# Designing an antibody Fv against a CPCC family protein

The target is a CPCC family cysteine-rich protein from an unclassified Phenylobacterium.

Target sequence: MTAETERTPSWPCACCGCATLKFSPWEDGHEGCPVCCWTDDQVQSRDPNFPGGANDVSLSEARENYRKLGVSDPQWIAYARPPRPDETPV

Starting Fv, numbered sequentially along each chain: VH: EVQLQQSGPGLVKPSQTLSLTCAISGDSIIGDFIFWNWIRQSPSRGLEWLGRTRYDGEVTNDYAVSVKSRITINPDTSKNQFSLQLNSVTPEDTAVYYCARKARIFSNKKSRFGMDVWGQGTMVTVSS VL: QAVVTQPASVSGSPGQSITISCTGTSSDVRYFGSVSWYQQHPGKAPKLIIYENSERASGISYRFSGSKSGNTASLTISGLQAEDEANYYCSSDASGTSFGGGTKVTVL

Modelled complex:
Amino acid sequence: MTAETERTPSWPCACCGCATLKFSPWEDGHEGCPVCCWTDDQVQSRDPNFPGGANDVSLSEARENYRKLGVSDPQWIAYARPPRPDETPV
Amino acid sequence: EVQLQQSGPGLVKPSQTLSLTCAISGDSIIGDFIFWNWIRQSPSRGLEWLGRTRYDGEVTNDYAVSVKSRITINPDTSKNQFSLQLNSVTPEDTAVYYCARKARIFSNKKSRFGMDVWGQGTMVTVSS
Amino acid sequence: QAVVTQPASVSGSPGQSITISCTGTSSDVRYFGSVSWYQQHPGKAPKLIIYENSERASGISYRFSGSKSGNTASLTISGLQAEDEANYYCSSDASGTSFGGGTKVTVL
Repeated sequence: MTAETERTPSWPCACCGCATLKFSPWEDGHEGCPVCCWTDDQVQSRDPNFPGGANDVSLSEARENYRKLGVSDPQWIAYARPPRPDETPV
Repeated sequence: EVQLQQSGPGLVKPSQTLSLTCAISGDSIIGDFIFWNWIRQSPSRGLEWLGRTRYDGEVTNDYAVSVKSRITINPDTSKNQFSLQLNSVTPEDTAVYYCARKARIFSNKKSRFGMDVWGQGTMVTVSS
Repeated sequence: QAVVTQPASVSGSPGQSITISCTGTSSDVRYFGSVSWYQQHPGKAPKLIIYENSERASGISYRFSGSKSGNTASLTISGLQAEDEANYYCSSDASGTSFGGGTKVTVL
């Protein structure tokens, strides 16, 4: 039922780089990445060391977590998934 | 308002397959951050998570180790429902079975997960 | 799979505060996971009251509060009322969902 107007994901997640986000950064929707579970946050994107905002860890820490564990924050490890072929960074 | 309505037989013979269905209204089974769970409860074991399914264009399932060899959870997007099948049941599988939605909630400028909607429960007795 | 433990029972008088603990068995507290709390009255499905350690579910009284420190989470019920008499379960989401054994709250 979400069908005909649903946007195709095309925007990269700031944490994992996968093309998983349906909304542009300009729409400021706090969209979650289904691969790494990072929630898009303009403040944290602009200041990667800021530990507040929509996520409990800074973007810098989230990127390190993703590299090591496949998830932005260890507390979300049960909710992450591998990227699909059409979501991988190119 | 999201509601979960369970159906299925309340009596199952040992060695047979327990089958239950959870129908979803007020929400879609399809979603990147929606997990559809089965949980059971008995006096001896308390609440026990059995597994979950997510359908975001592909099915992703996770099952509790204790039942992994006997359990299947299937989403049915055409009927907006999901099912539980538990094979080779014994009297130890006697319990109240619940389905539940766990979803990402953005609240207070934070992203959170909550298991906020539960089905009414189905008492299943495994007996000869 | 994270295993969590709770006391079997807690009691208090009307108007008092009580606290229920939920303790994880993992030695690495970073993976203790986020904790949820559920209230269950007899014959009813569990009801989410606290999720993500401290967030109140919609419609839940401010008398309920949650916290987590290290590998222990706590549910506090202040201003105890008769309707609070129920079983309370915690859960941890580290690797799937693990429920505690439940705590019977008795209002004296």

All structures and binding effects here are computed predictions, with no experimental measurements behind them.

## The heavy-chain loops and light-chain CDR3

The first variant pairs heavy-chain R52N with heavy-chain F113Y, and ranks worse than the starting design. Originally, R52 hydrogen-bonds to the backbone of target A78, while F113 packs against target W76 and Y79. Asparagine has less reach than arginine, and tyrosine adds a hydroxyl that needs a partner. Either could be costly, but the variant has no reliable predicted pose, and the swaps cannot be judged separately.

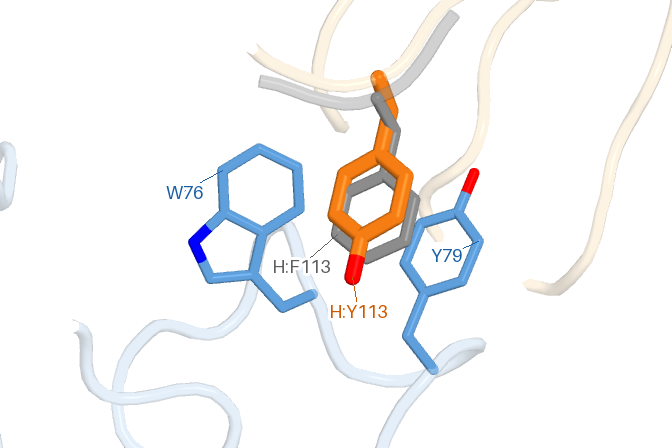
Heavy-chain F113Y beside target W76 and Y79, with the old side chain gray, the new one orange and target residues blue. Only one of the repeated predictions is pictured each time, with dashes for its possible hydrogen bonds; the text counts only contacts that most of the models share.

With heavy-chain R104L, in CDR3, predicted affinity falls. The arginine only grazes target G32 and T39, and the leucine variant cannot be placed with confidence. A long, polar side chain may suit this spot, though such faint contacts do not explain the loss.

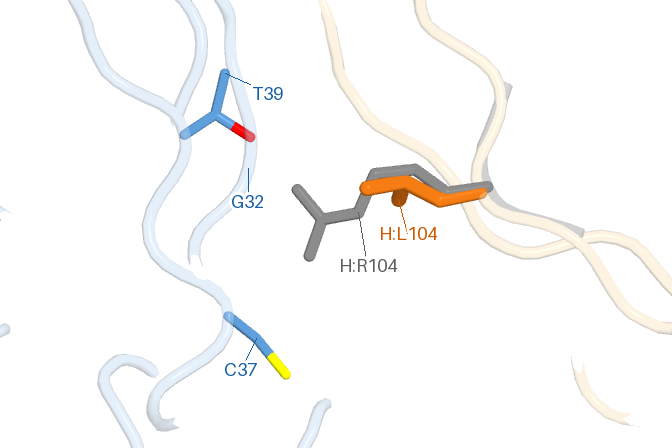
Heavy-chain R104L with target G32, C37 and T39.

Light-chain D93P comes out behind in the prediction. The aspartate hydrogen-bonds to target Y79, which a proline side chain cannot do. Losing that bond is a plausible cause, although the new pose is too uncertain to confirm it. The starting sequence remains the working design.

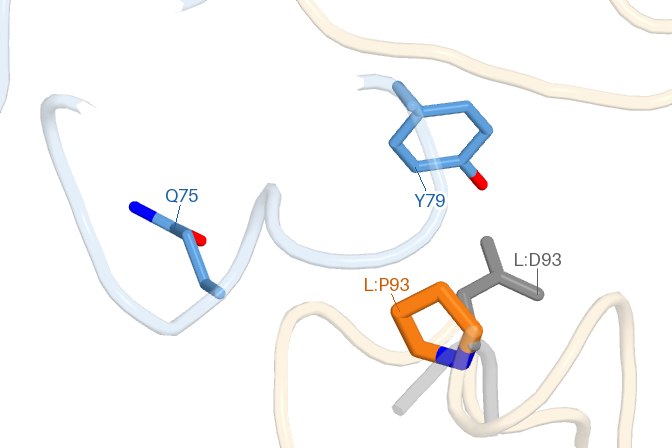
Light-chain D93P near target Q75 and Y79, with the variant overlaid on the earlier pose.

Combining heavy-chain F33W and F113M leaves predicted affinity about level. In CDR1, F33 lies against target G32, C33 and P34, whereas the larger tryptophan touches G32 and C37. Methionine preserves the packing of F113 on target W76 and Y79, suggesting that a flexible nonpolar chain can stand in for the ring. Neither swap is kept.

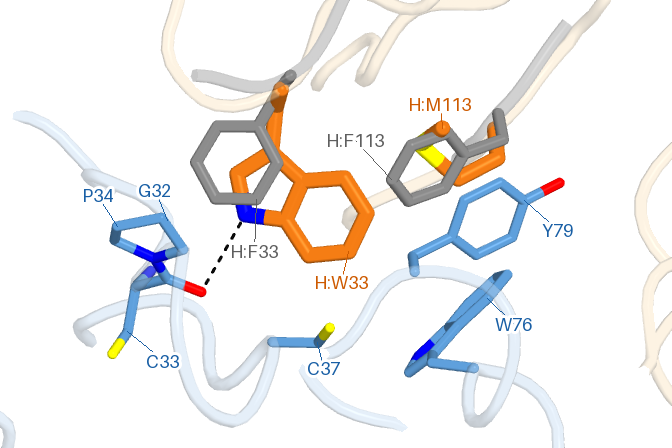
Heavy-chain F33W and F113M with target G32, C33, P34, C37, W76 and Y79.

Heavy-chain S107A ranks about the same and is set aside. Neither serine nor alanine makes a lasting contact with the target from this CDR3 position, so the hydroxyl appears dispensable.

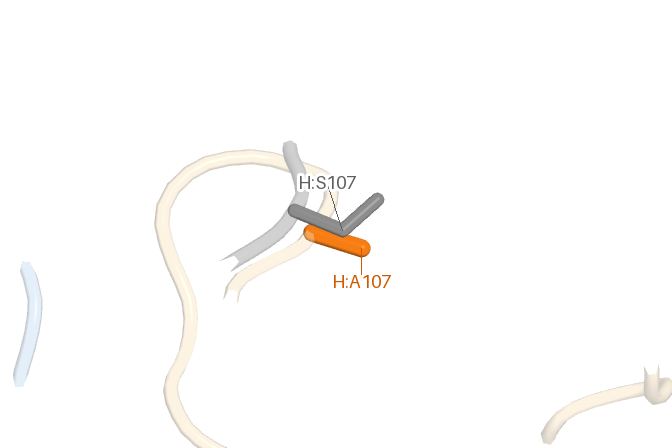
Heavy-chain S107A, with no target residue near enough to draw.

## Around target W76 and Y79

Heavy-chain K102I brings a predicted gain. The CDR3 lysine both hydrogen-bonds to target Y79 and packs against it, while isoleucine keeps only the packing. Elsewhere, light-chain E52 gains a hydrogen bond to target W76, and light-chain A94 forms a backbone-to-backbone bond with target A78. A nonpolar side chain probably suits the tyrosine ring because it covers the surface without drawing a charge out of water. K102I enters the working design.

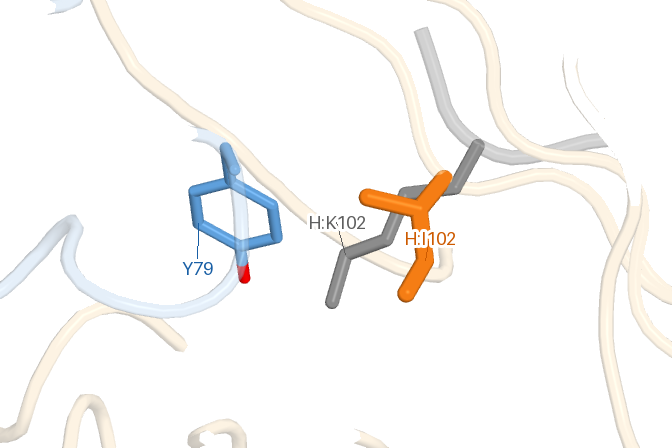
Heavy-chain K102I beside target Y79.

The next variant combines heavy-chain R112H with light-chain D93P, and ranks better. R112 had a salt bridge to target D56, but histidine makes no persistent contact. Proline gives up the aspartate's hydrogen bond to target Y79 and packs against both W76 and Y79. Heavy-chain D32 gains a salt bridge to target K22, heavy-chain R104 settles against target G32, and light-chain R30 meets target P74. Meanwhile, light-chain E52 leaves target W76, and heavy-chain S111 loses its backbone bond to target A54.

Both swaps are carried forward. D93P alone was a predicted loss in the starting design, so its effect seems to depend on context. Proline may fit better once I102 has made the surroundings less polar, but R112H could also account for the gain.

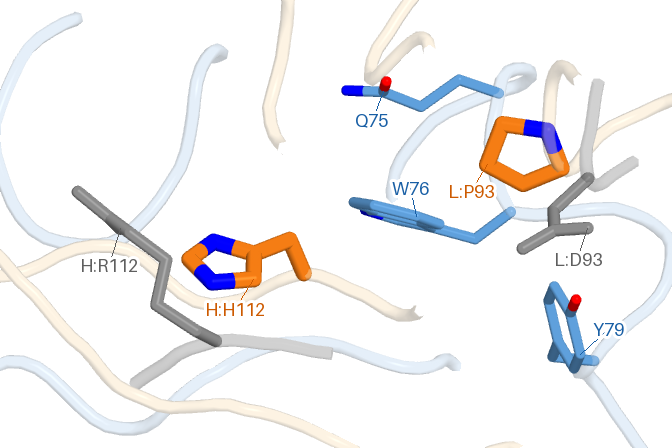
Light-chain D93P and heavy-chain R112H with target Q75, W76 and Y79, the old binder overlaid on the new pose.

## The CDR1 and CDR3 loops

Predicted affinity falls when heavy-chain F106Q is paired with light-chain S34T. F106 packs against target H30, T39 and A54, whereas glutamine merely brushes H30. Threonine retains the serine's backbone hydrogen bond to target Q75 and adds a further bond to that residue, but stops packing on target W76. Other contacts go too, including heavy-chain R104 against target G32. Losing the broad phenyl surface is a reasonable explanation, though neither swap is tested alone.

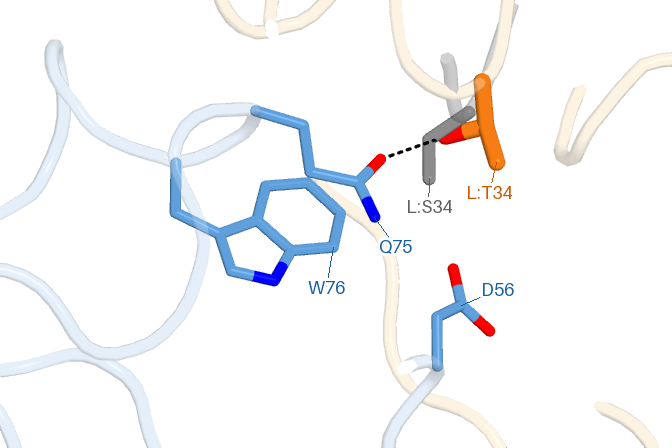
Light-chain S34T with target D56, Q75 and W76.

Heavy-chain F35T ranks worse than the working design. The CDR1 phenylalanine packs against target Y79, and the short threonine has no stable contact. Heavy-chain F33 also loses touch with target C37, as does heavy-chain R54 with target R81. The ring probably both covers Y79 and helps position neighboring binder residues.

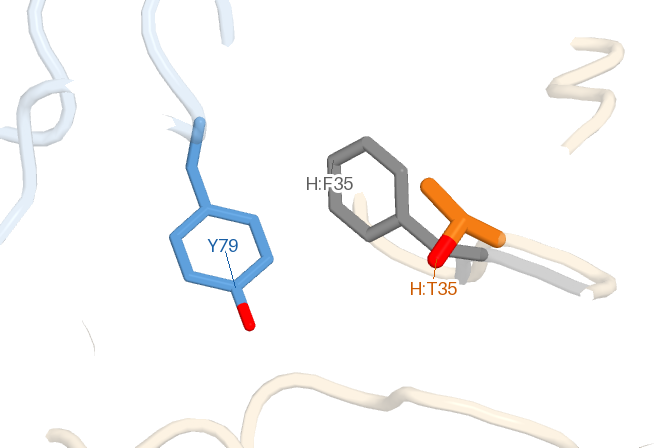
Heavy-chain F35T beside target Y79.

Heavy-chain K110Q together with light-chain R30S yields no clear predicted change. K110, in CDR3, forms a salt bridge with target D56 and a hydrogen bond to the backbone of target G53. Glutamine instead bonds to target T39, W76 and the backbones of C37 and A54, and packs on W76. Serine preserves the contacts of R30 with target P74 and Q75. Heavy-chain R104 and F106 gain packing, while heavy-chain F33, R54 and D56 lose contacts. The gains and losses may cancel, and neither swap is adopted.

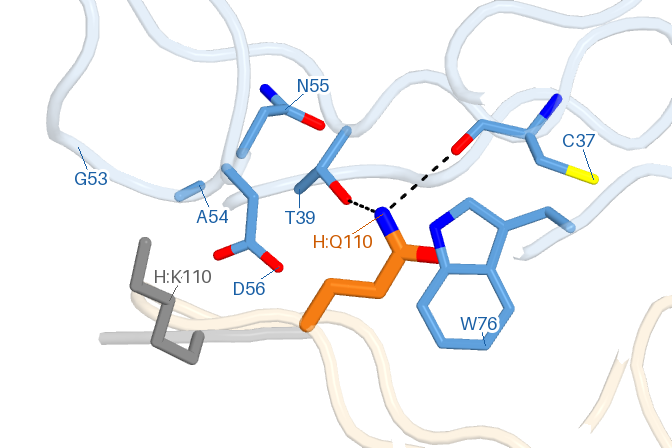
Heavy-chain K110Q with target C37, T39, G53, A54, D56 and W76.

Heavy-chain I102L comes out level in the prediction. Leucine packs against target Y79 as isoleucine does, suggesting that size and nonpolar character matter more here than where the chain branches. The working design keeps I102.

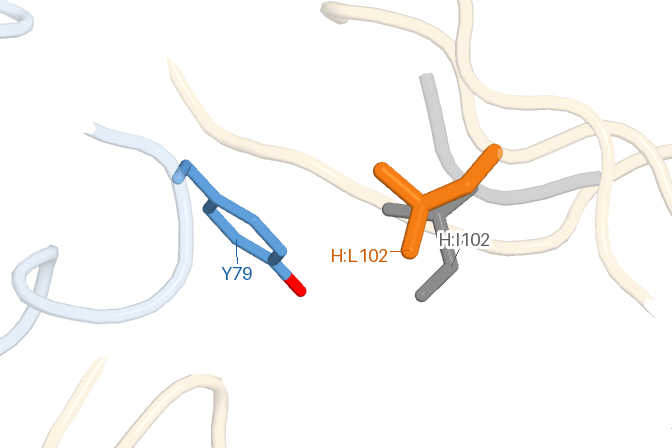
Heavy-chain I102L beside target Y79.

The pairing of heavy-chain R104D and F113L is a predicted loss. By now R104 hydrogen-bonds to the backbone of target H30 and packs on G32, while F113 still rests against target W76 and Y79. Neither replacement holds a contact, and heavy-chain F33 and F106 also lose packing. Aspartate is short and brings a negative charge near target E31. Leucine, although nonpolar, may lack the reach of phenylalanine or methionine. Either swap could be responsible, though R104L has already ranked worse by itself.

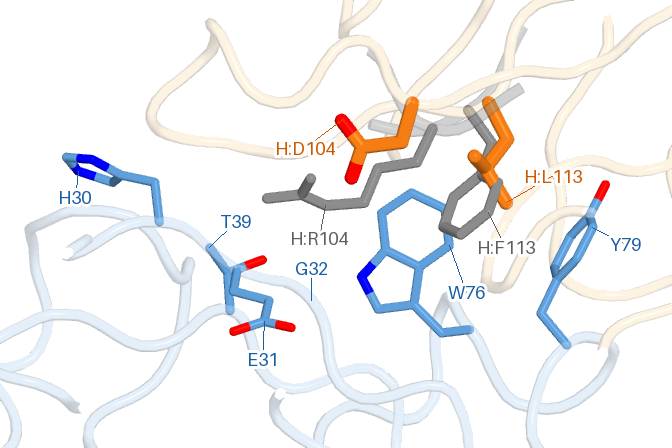
Heavy-chain R104D and F113L with target H30, E31, G32, T39, W76 and Y79.

## The cysteine-rich loop and the helix at I77

With heavy-chain F33L, predicted affinity rises. In the working design, the phenylalanine contacts target G32, C33, P34 and C37. Leucine keeps all but C37, and heavy-chain S111 regains its backbone bond with target A54. The smaller side chain may let the loops settle more comfortably, although the tolerance of tryptophan alongside F113M argues against simple crowding. F33L joins the working design.

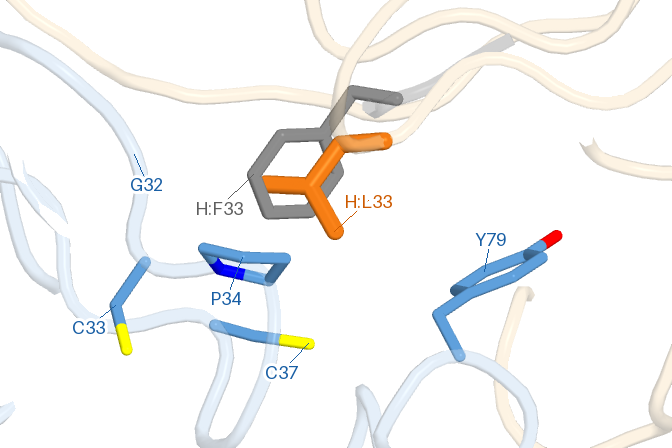
Heavy-chain F33L with target G32, C33, P34, C37 and Y79.

Light-chain Y31K ranks about the same. The CDR1 tyrosine packs against target P74 and I77, while lysine only skims target P74 and Q75. Light-chain A94 also loses its packing on target Q75. These contacts apparently contribute little overall, and Y31 stays.

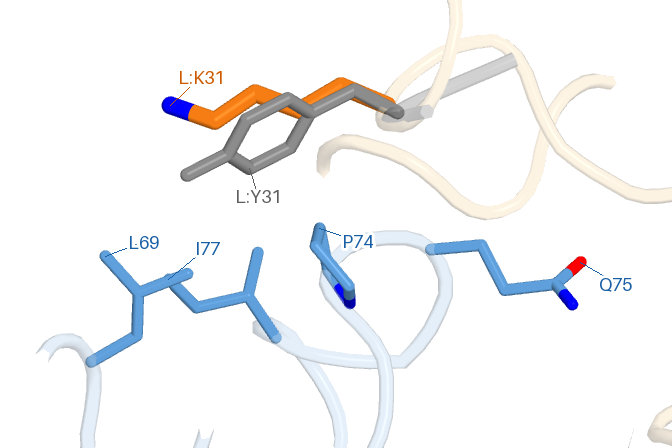
Light-chain Y31K with target L69, P74, Q75 and I77.

A variant carrying heavy-chain I102G and K110W comes out far behind in the prediction. Glycine removes the side chain that packed on target Y79. Tryptophan abandons the salt bridge to target D56, packing instead on target C37 and Y79 and making a backbone hydrogen bond with T39. Heavy-chain R52 gains packing on target Y79, but heavy-chain D32, R104 and F106 lose theirs on target P34, G32 and H30, respectively. An empty space at 102, a looser loop and a bulky ring at 110 could all contribute.

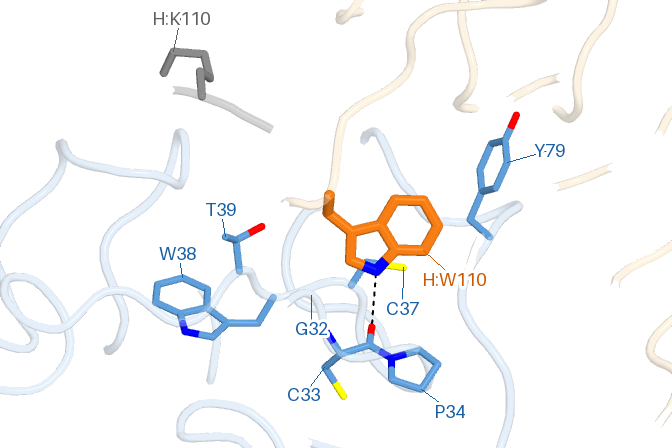
Heavy-chain K110W with target G32, C33, P34, C37, W38, T39 and Y79, the old binder overlaid on the new pose.

## The whole interface

The best design carries heavy-chain F33L, K102I and R112H with light-chain D93P. It ranks far better than the start, and its interface is predicted with confidence.

Final sequence: VH: EVQLQQSGPGLVKPSQTLSLTCAISGDSIIGDLIFWNWIRQSPSRGLEWLGRTRYDGEVTNDYAVSVKSRITINPDTSKNQFSLQLNSVTPEDTAVYYCARIARIFSNKKSHFGMDVWGQGTMVTVSS VL: QAVVTQPASVSGSPGQSITISCTGTSSDVRYFGSVSWYQQHPGKAPKLIIYENSERASGISYRFSGSKSGNTASLTISGLQAEDEANYYCSSPASGTSFGGGTKVTVL

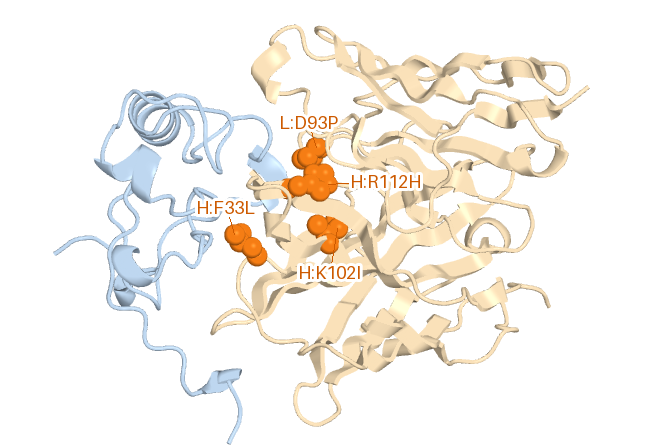
The final complex, with the target pale blue, the binder pale orange and side chains that differ from the start as orange spheres.

The predictions favor nonpolar cover for target W76 and Y79. This means phenylalanine at heavy-chain 35, isoleucine or leucine at heavy-chain 102, and phenylalanine or possibly methionine at heavy-chain 113. Proline at light-chain 93 joins this cluster, but is favored only in the company of heavy-chain I102 and H112.

Along target H30 to P34, the preferred heavy-chain residues are leucine at 33, arginine at 104 and, less certainly, phenylalanine at 106. Polar contacts complete the modelled interface: heavy-chain D56 and E58 pair with the target's R81/R84 patch, heavy-chain R52 bonds to the backbone of target A78, and heavy-chain K110 pairs with target D56. None of these is tested in isolation.

The predictions argue against shrinking the heavy-chain side chains around target Y79, replacing heavy-chain R104 with leucine or an acid, and above all combining glycine at heavy-chain 102 with tryptophan at 110. Heavy-chain 107 and light-chain 31 appear more forgiving.